# Antibody Fv design against a single-strand DNA-binding protein

Target, single-strand DNA-binding protein from Dermacoccaceae: MTTTPPPDTLVHCNEVHLIGVVRAEPEVRTLPSGDEIVALRVAVERAAADRRSARSPRSDLFDVTCFSAATRRTGRSLADGDLVELRGAMRRNVRRGPGGVTSRMDLEARTLSRRSPRRSAG

Starting Fv, numbered sequentially along each chain: VH: EVQLVQSGAEVKKPGESLKISCKASGYSFAFYSIGWVRQMPGKGLEWMGIIDLYESVIRYSPSFQGQVTISADKSISTAYLQWSSLKASDTAMYYCARDFMFLGAFKYWGQGTLVTVSS VL: DIQMTQSPSSLSASVGDRVTITCQASQDISNYLNWYQQKPGKAPKLLIYDAKGRLTGVPSRFSGSGSGTDFTLTISSLQPEDIATYYCQQGYDWYVFTFGQGTKVEIK

Folding the sequences together gives this model.
Amino acid sequence: MTTTPPPDTLVHCNEVHLIGVVRAEPEVRTLPSGDEIVALRVAVERAAADRRSARSPRSDLFDVTCFSAATRRTGRSLADGDLVELRGAMRRNVRRGPGGVTSRMDLEARTLSRRSPRRSAG
Amino acid sequence: EVQLVQSGAEVKKPGESLKISCKASGYSFAFYSIGWVRQMPGKGLEWMGIIDLYESVIRYSPSFQGQVTISADKSISTAYLQWSSLKASDTAMYYCARDFMFLGAFKYWGQGTLVTVSS
Amino acid sequence: DIQMTQSPSSLSASVGDRVTITCQASQDISNYLNWYQQKPGKAPKLLIYDAKGRLTGVPSRFSGSGSGTDFTLTISSLQPEDIATYYCQQGYDWYVFTFGQGTKVEIK
Repeated sequence: MTTTPPPDTLVHCNEVHLIGVVRAEPEVRTLPSGDEIVALRVAVERAAADRRSARSPRSDLFDVTCFSAATRRTGRSLADGDLVELRGAMRRNVRRGPGGVTSRMDLEARTLSRRSPRRSAG
Repeated sequence: EVQLVQSGAEVKKPGESLKISCKASGYSFAFYSIGWVRQMPGKGLEWMGIIDLYESVIRYSPSFQGQVTISADKSISTAYLQWSSLKASDTAMYYCARDFMFLGAFKYWGQGTLVTVSS
Repeated sequence: DIQMTQSPSSLSASVGDRVTITCQASQDISNYLNWYQQKPGKAPKLLIYDAKGRLTGVPSRFSGSGSGTDFTLTISSLQPEDIATYYCQQGYDWYVFTFGQGTKVEIK
């Protein structure tokens, strides 16, 4: 006689939380619809305990895309060196060219907040 | 401001080596890509290849694979295009250009380096 | 690589004329199509990115349209300073970009 516990039911989850530094100036892109989005790059330092060797990267760099009005507004206000906090989802972008299929990962920001003080206006 | 300043014009003979440079300033060099474009006299623009300094990726157009070497020195914010043995058909203007933030569009261009290869 | 075919190879038009240049890709490239202007002896200059995005400082008479495989650059009212060669370029195939053959635009 065997009893099996009921299987766990898991809702799919795709959640990312990062706190890091903007690298490169944010850039505007245009979707096929003509709507604009904001692209930025965020560097996140690795804790010393997470570095496998002296040759391990000191930080990881993530491409971030802002689709909503709120995240686009915040994204356009950012500059290289700003500290930000974001929550979002990982997205895989796939393209097929003559040399085969390639893919790149980026993060879709659901929320994006500046955590550094505003810079002086020039 | 973003600037790409290329090395000066070169006059060479077939079989000689050459390394031309593209020095970047005004932005965080290690987070962008530098592409190289050839323009033969009186002809159009040809994509040669690119170095992505963040992803540590170098890719060549199929026509240029094995014909040139693309490299960079992050410590001096400089990208390079190099031939081990020049041919007369390498006579052209060579431009470097910075990728418009990983988007495959090139907003910033160097002034060009004219390479002349003749006997 | 992805082939880009521009048409026409050259054209001559009067000041004030509407000019249309087309570009066709050998496969669907979504909206990853850029337009450049190159004047004699100068480096190319990016005008339009992502098919329709006009760079800051580019006159509003320049506009881009299209998606998929067929794209158009329009100059709504040709000016003397628009004499140049225009190139389309696909930015879809990551790192392996290609240019169209170019369209030379002349006055008269």

All structures and outcomes here are computed predictions, with no binding measured.

## CDR-H2 and the target strands

Problem: VH Tyr54 packs against target Leu61 and hydrogen-bonds to its backbone. What does VH Y54F do?

Solution: Predicted binding is about the same, and the starting design remains the current lead. The phenylalanine contacts target Arg41, Leu61 and Asp63, perhaps offsetting the lost hydrogen bond.

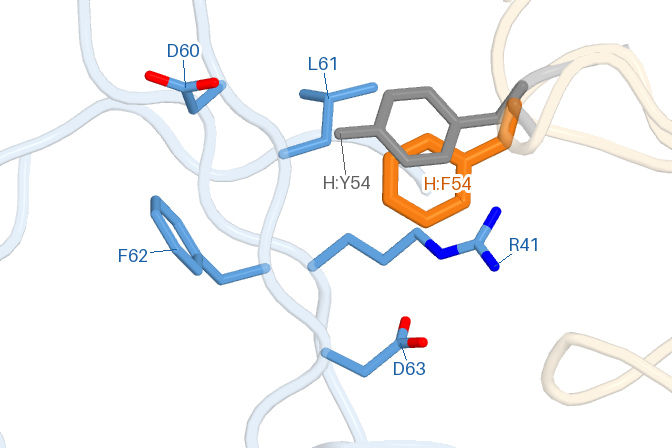
VH Y54F (old side chain gray, new orange) near target Arg41, Leu61 and Asp63 (blue). In every panel, a dashed line is a polar contact in that particular model; the text counts only contacts that most of the models share.

## The VL loops and VH contacts

Problem: VH Ser28 hydrogen-bonds to target Asp80, VL Asp50 salt-bridges target Arg29, and VL Trp94 lies across target Asn93, Arg95 and Thr102 through Arg104. How does VH S28L + VL D50E + VL W94F fare?

Solution: It is a far poorer predicted binder. No reliable pose emerges, so the cause is unclear.

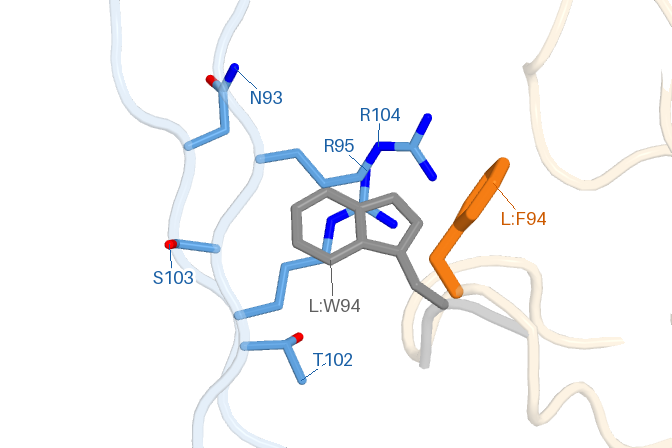
VL W94F, overlaid on the earlier pose, near target Arg95 and Arg104.

Problem: VL Tyr32 and Tyr95 hydrogen-bond to target Arg95 and Arg104 respectively, while VL Asp50 pairs with target Arg29. What about VL Y32E + D50E + Y95W?

Solution: The result is a much poorer predicted binder, with uncertain placement. Both variants containing VL D50E suffer, hinting that the longer acid fits badly, though neither isolates it.

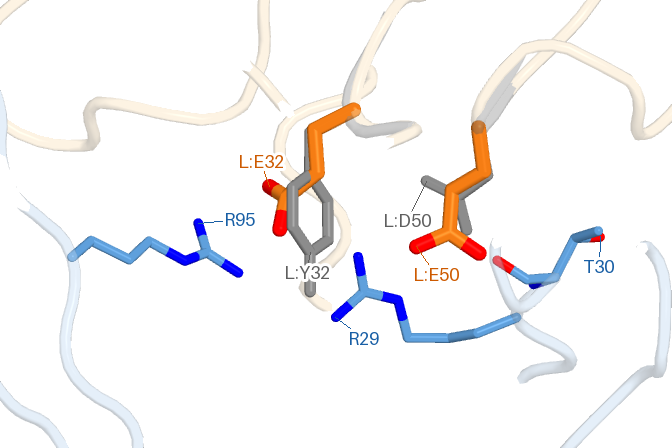
VL D50E + Y32E on the earlier pose, beside target Arg29, Thr30 and Arg95.

Problem: VL Y92D + W94S + Y95K replaces three aromatics whose target partners include Arg95 and Arg104. What follows?

Solution: This is a far poorer predicted binder and cannot be placed confidently. Aromatic faces suit arginine's flat charged group, so removing three may be costly.

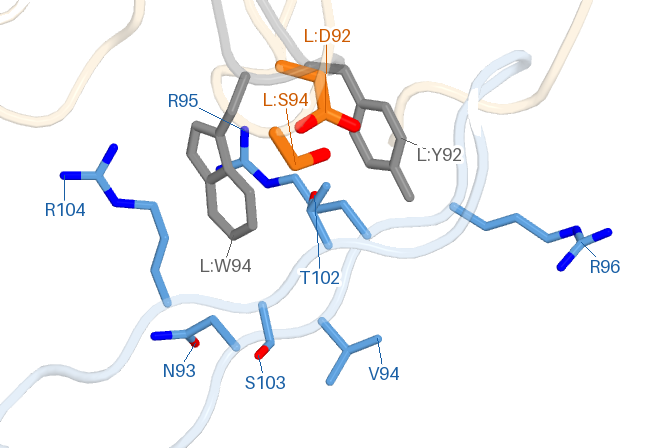
VL W94S + Y92D on the earlier pose, near target Arg95, Arg96 and Arg104.

Problem: VH S28A + VL Y32D + VL Y95L alters the hydrogen-bond partners of target Asp80, Arg95 and Arg104. How does it compare?

Solution: It is a poorer predicted binder. VL Asp32 salt-bridges target Arg95, VL Leu95 meets target Gly99 and Thr102, and VH Ala28 only grazes target Asp80. Lost hydrogen bonds, including two from the VL backbone to target Arg95, may outweigh the gains.

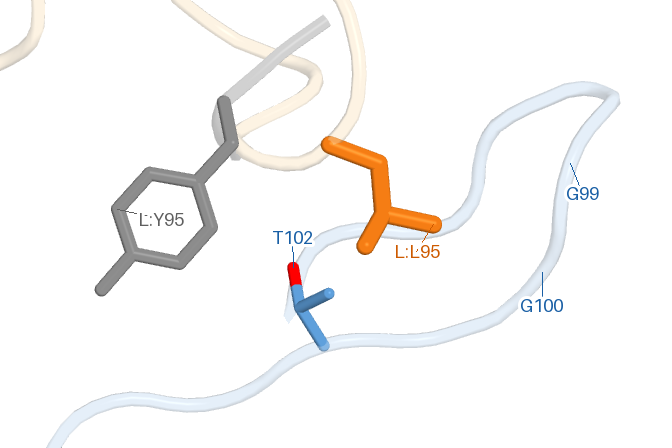
VL Y95L near target Gly99 and Thr102, with the old binder overlaid on the new pose.

Problem: VH Leu103 and VL Asp50 contact target Arg29, and VL Tyr92 holds target Arg95 and Arg96. What does VH L103D + VL D50N + VL Y92Q yield?

Solution: A much poorer predicted binder results, without a dependable pose. The relocated negative charge may fail to replace the original salt bridge.

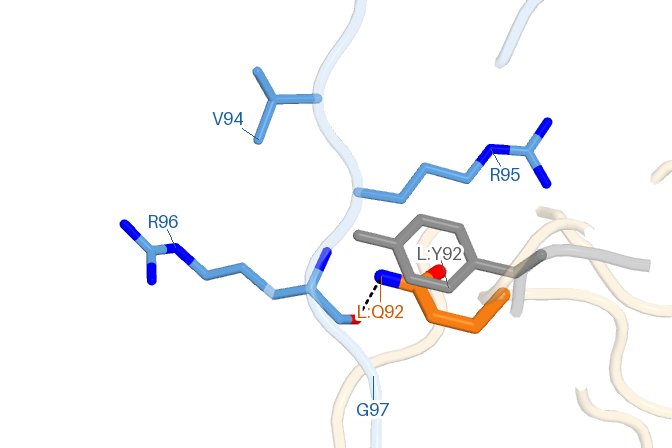
VL Y92Q beside target Arg95 and Arg96.

## CDR-H3, CDR-L3 and their surroundings

Problem: VH Met101 rests against target Glu27 and Leu40. What does VH M101I do?

Solution: It gives a better predicted binder and becomes the current lead. The isoleucine packs against target Arg41, and the backbones of VH Ile101 and Phe102 hydrogen-bond to target Glu27. Its branched side chain may steady the loop, outweighing hydrogen bonds lost elsewhere.

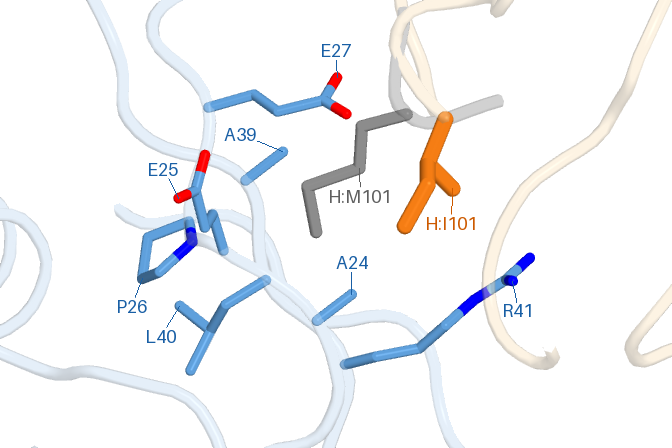
VH M101I among target Glu27, Leu40 and Arg41.

Problem: VL Tyr92 lies against target Arg95 and hydrogen-bonds to the target Arg96 backbone. How does VL Y92F fare?

Solution: The variant is a poorer predicted binder. Contacts with target Arg95 survive but the bond to Arg96 disappears, suggesting that the hydroxyl matters.

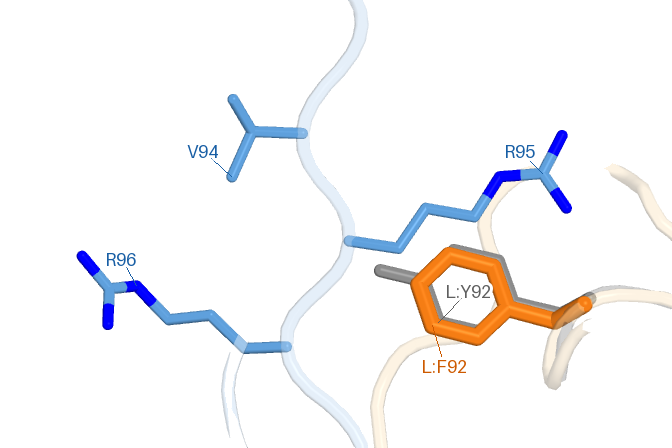
VL Y92F beside target Val94, Arg95 and Arg96.

Problem: VH Phe31 touches target Arg23, VH Phe100 touches target Glu27, and VL Trp94 covers target Arg95 and Thr102 through Arg104. What about VH F31Y + VH F100Q + VL W94Y?

Solution: Together they make a poorer predicted binder. VH Tyr31 adds contacts with target Leu61 and Arg41, and VH Gln100 still meets target Glu27, but VL Tyr94 makes little contact. VH Phe102 releases target Glu27 and Leu40, which may contribute.

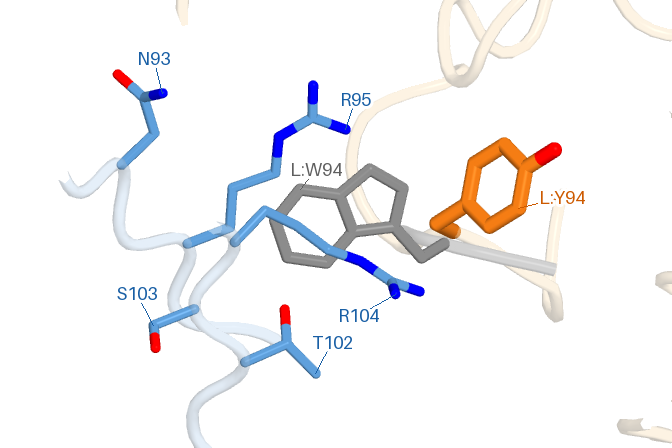
VL W94Y near target Asn93, Arg95 and Arg104.

Problem: VH F100Y adds a hydroxyl to the ring touching target Glu27. What happens?

Solution: A poorer predicted binder emerges. The tyrosine hydrogen-bonds to the target Val28 backbone, but VH Ile101 and Phe102 lose their bonds to target Glu27. The new bond may pull the loop out of position.

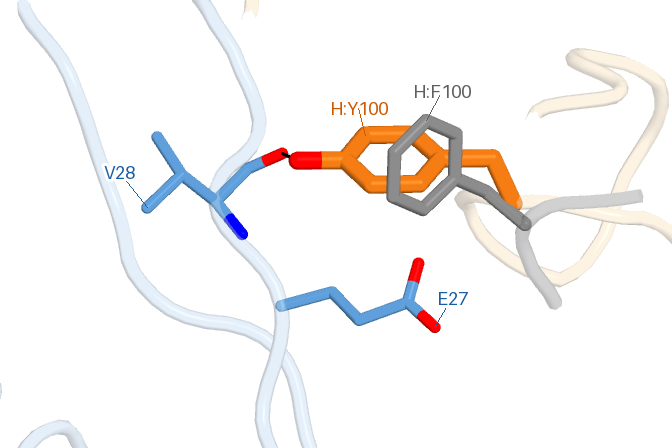
VH F100Y beside target Glu27 and Val28.

Problem: VH Leu103, VL Tyr32 and VL Tyr49 surround target Arg29, with VL Tyr32 also reaching target Arg95. How does VH L103M + VL Y32H + VL Y49W compare?

Solution: It is a poorer predicted binder. VL His32 hydrogen-bonds to target Arg95 and VL Trp49 contacts target Val28 and Arg29, but VH Met103 merely brushes that Arg29. Looser packing there is one possible cause.

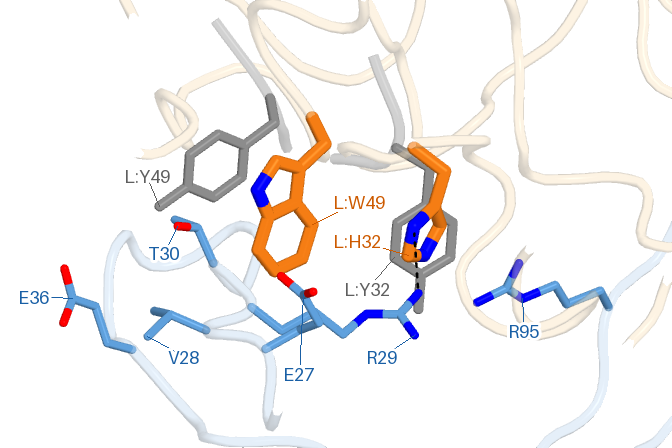
VL Y49W + Y32H near target Val28, Arg29 and Arg95.

Problem: VH Phe102 contacts target Glu27, Arg29, Ala39, Leu40 and Asp63. What does VH F102L do?

Solution: It is a comparable predicted binder, so the current lead stays. The leucine retains only target Asp63, but renewed contacts from VH Phe31 and Tyr54 may compensate.

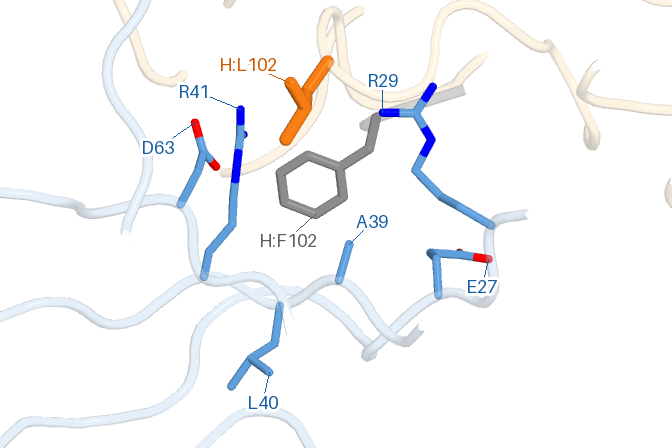
VH F102L among target Glu27, Ala39, Leu40 and Asp63.

Problem: VH Phe31 and Leu103 touch target Arg23 and Arg29 respectively, and VL Trp94 spans target Arg95 and Arg104. What follows from VH F31M + VH L103E + VL W94P?

Solution: This variant is a far poorer predicted binder, lacking a trustworthy pose. Proline might distort CDR-L3, but no change is isolated.

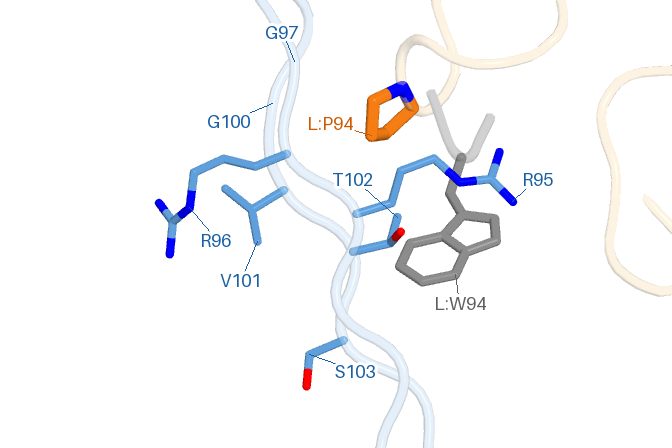
VL W94P on the earlier pose, near target Arg95, Thr102 and Ser103.

## Across the VH and VL loops

Problem: VL Asn31 touches target Pro32 and hydrogen-bonds to the target Thr30 backbone, while VH Phe31 and VL Trp94 sit as just described. How does VH F31Y + VL N31Y + VL W94Y fare?

Solution: It is a better predicted binder, and all three changes carry forward. VH Tyr31 adds target Leu61 and Arg41, VL Tyr31 rests on target Pro32, and VL Tyr94 skims target Arg95. Two changes also appeared in a poorer variant, so the difference plausibly lies in adding VL N31Y, with its ring against proline, or omitting VH F100Q.

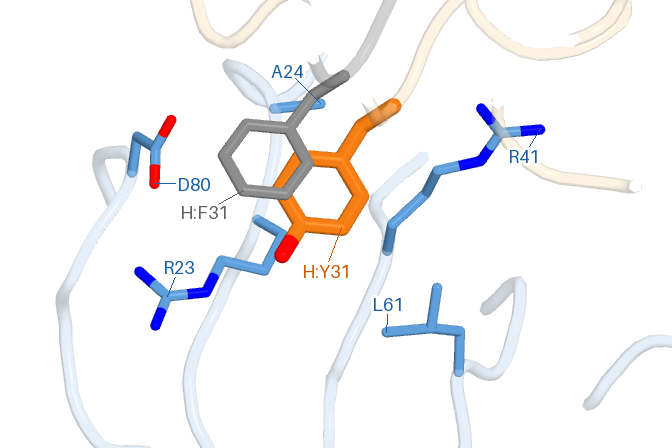
VH F31Y among target Arg23, Arg41 and Leu61.

Problem: VH Asp52 has no consistent target partner, VH Phe100 touches target Glu27, and VH Phe102 now touches target Arg104. What does VH D52R + F100Q + F102M yield?

Solution: A better predicted binder results and becomes the current lead. VH Met102 nestles against target Ala39, Asp63, Val64, Thr65 and Asp106, while VH Gln100 makes only glancing contact. VH Arg52 packs against target Arg104 despite like charges there and at target Arg41. Flexible methionine packing may outweigh that repulsion, though the contributions cannot be separated.

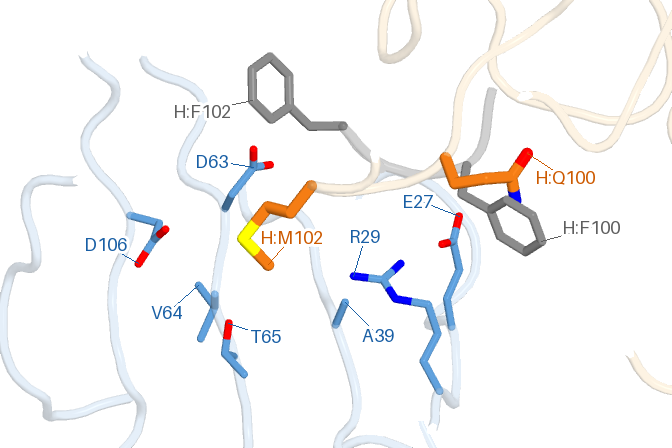
VH F102M + F100Q near target Glu27, Ala39, Asp63 and Asp106.

## The whole interface

The best design, a far better predicted binder than the start, combines VH F31Y + D52R + F100Q + M101I + F102M with VL N31Y + W94Y: VH: EVQLVQSGAEVKKPGESLKISCKASGYSFAYYSIGWVRQMPGKGLEWMGIIRLYESVIRYSPSFQGQVTISADKSISTAYLQWSSLKASDTAMYYCARDQIMLGAFKYWGQGTLVTVSS VL: DIQMTQSPSSLSASVGDRVTITCQASQDISYYLNWYQQKPGKAPKLLIYDAKGRLTGVPSRFSGSGSGTDFTLTISSLQPEDIATYYCQQGYDYYVFTFGQGTKVEIK

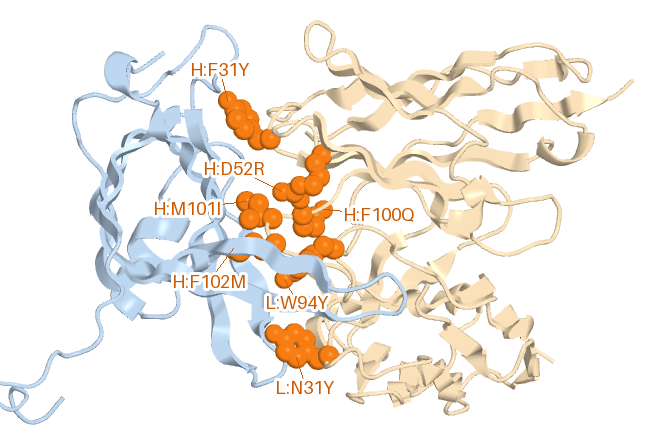
The final complex, with target pale blue, binder pale orange and changed side chains as orange spheres.

In VH, the predictions favor a hydrophobic CDR-H3: branched Ile101, its backbone bonded to target Glu27 and Arg29, followed by Met102 and Leu103. Only VH M101I shows a benefit in isolation. Nearby, they favor VH Ser28 for bonding to target Asp80, and aromatics at VH 31 and 54 around target Leu61.

In VL, they favor tyrosines: Tyr31 against target Pro32, Tyr49 against target Arg29, and Tyr32, Tyr92 and Tyr94 around target Arg95.

They disfavor removing the VL Tyr92 hydroxyl or placing tyrosine at VH 100. Replacing VL Asp50 or Tyr95, or putting a nonaromatic residue at VL 94, also accompanies poorer predicted binding, although that evidence comes only from combined changes.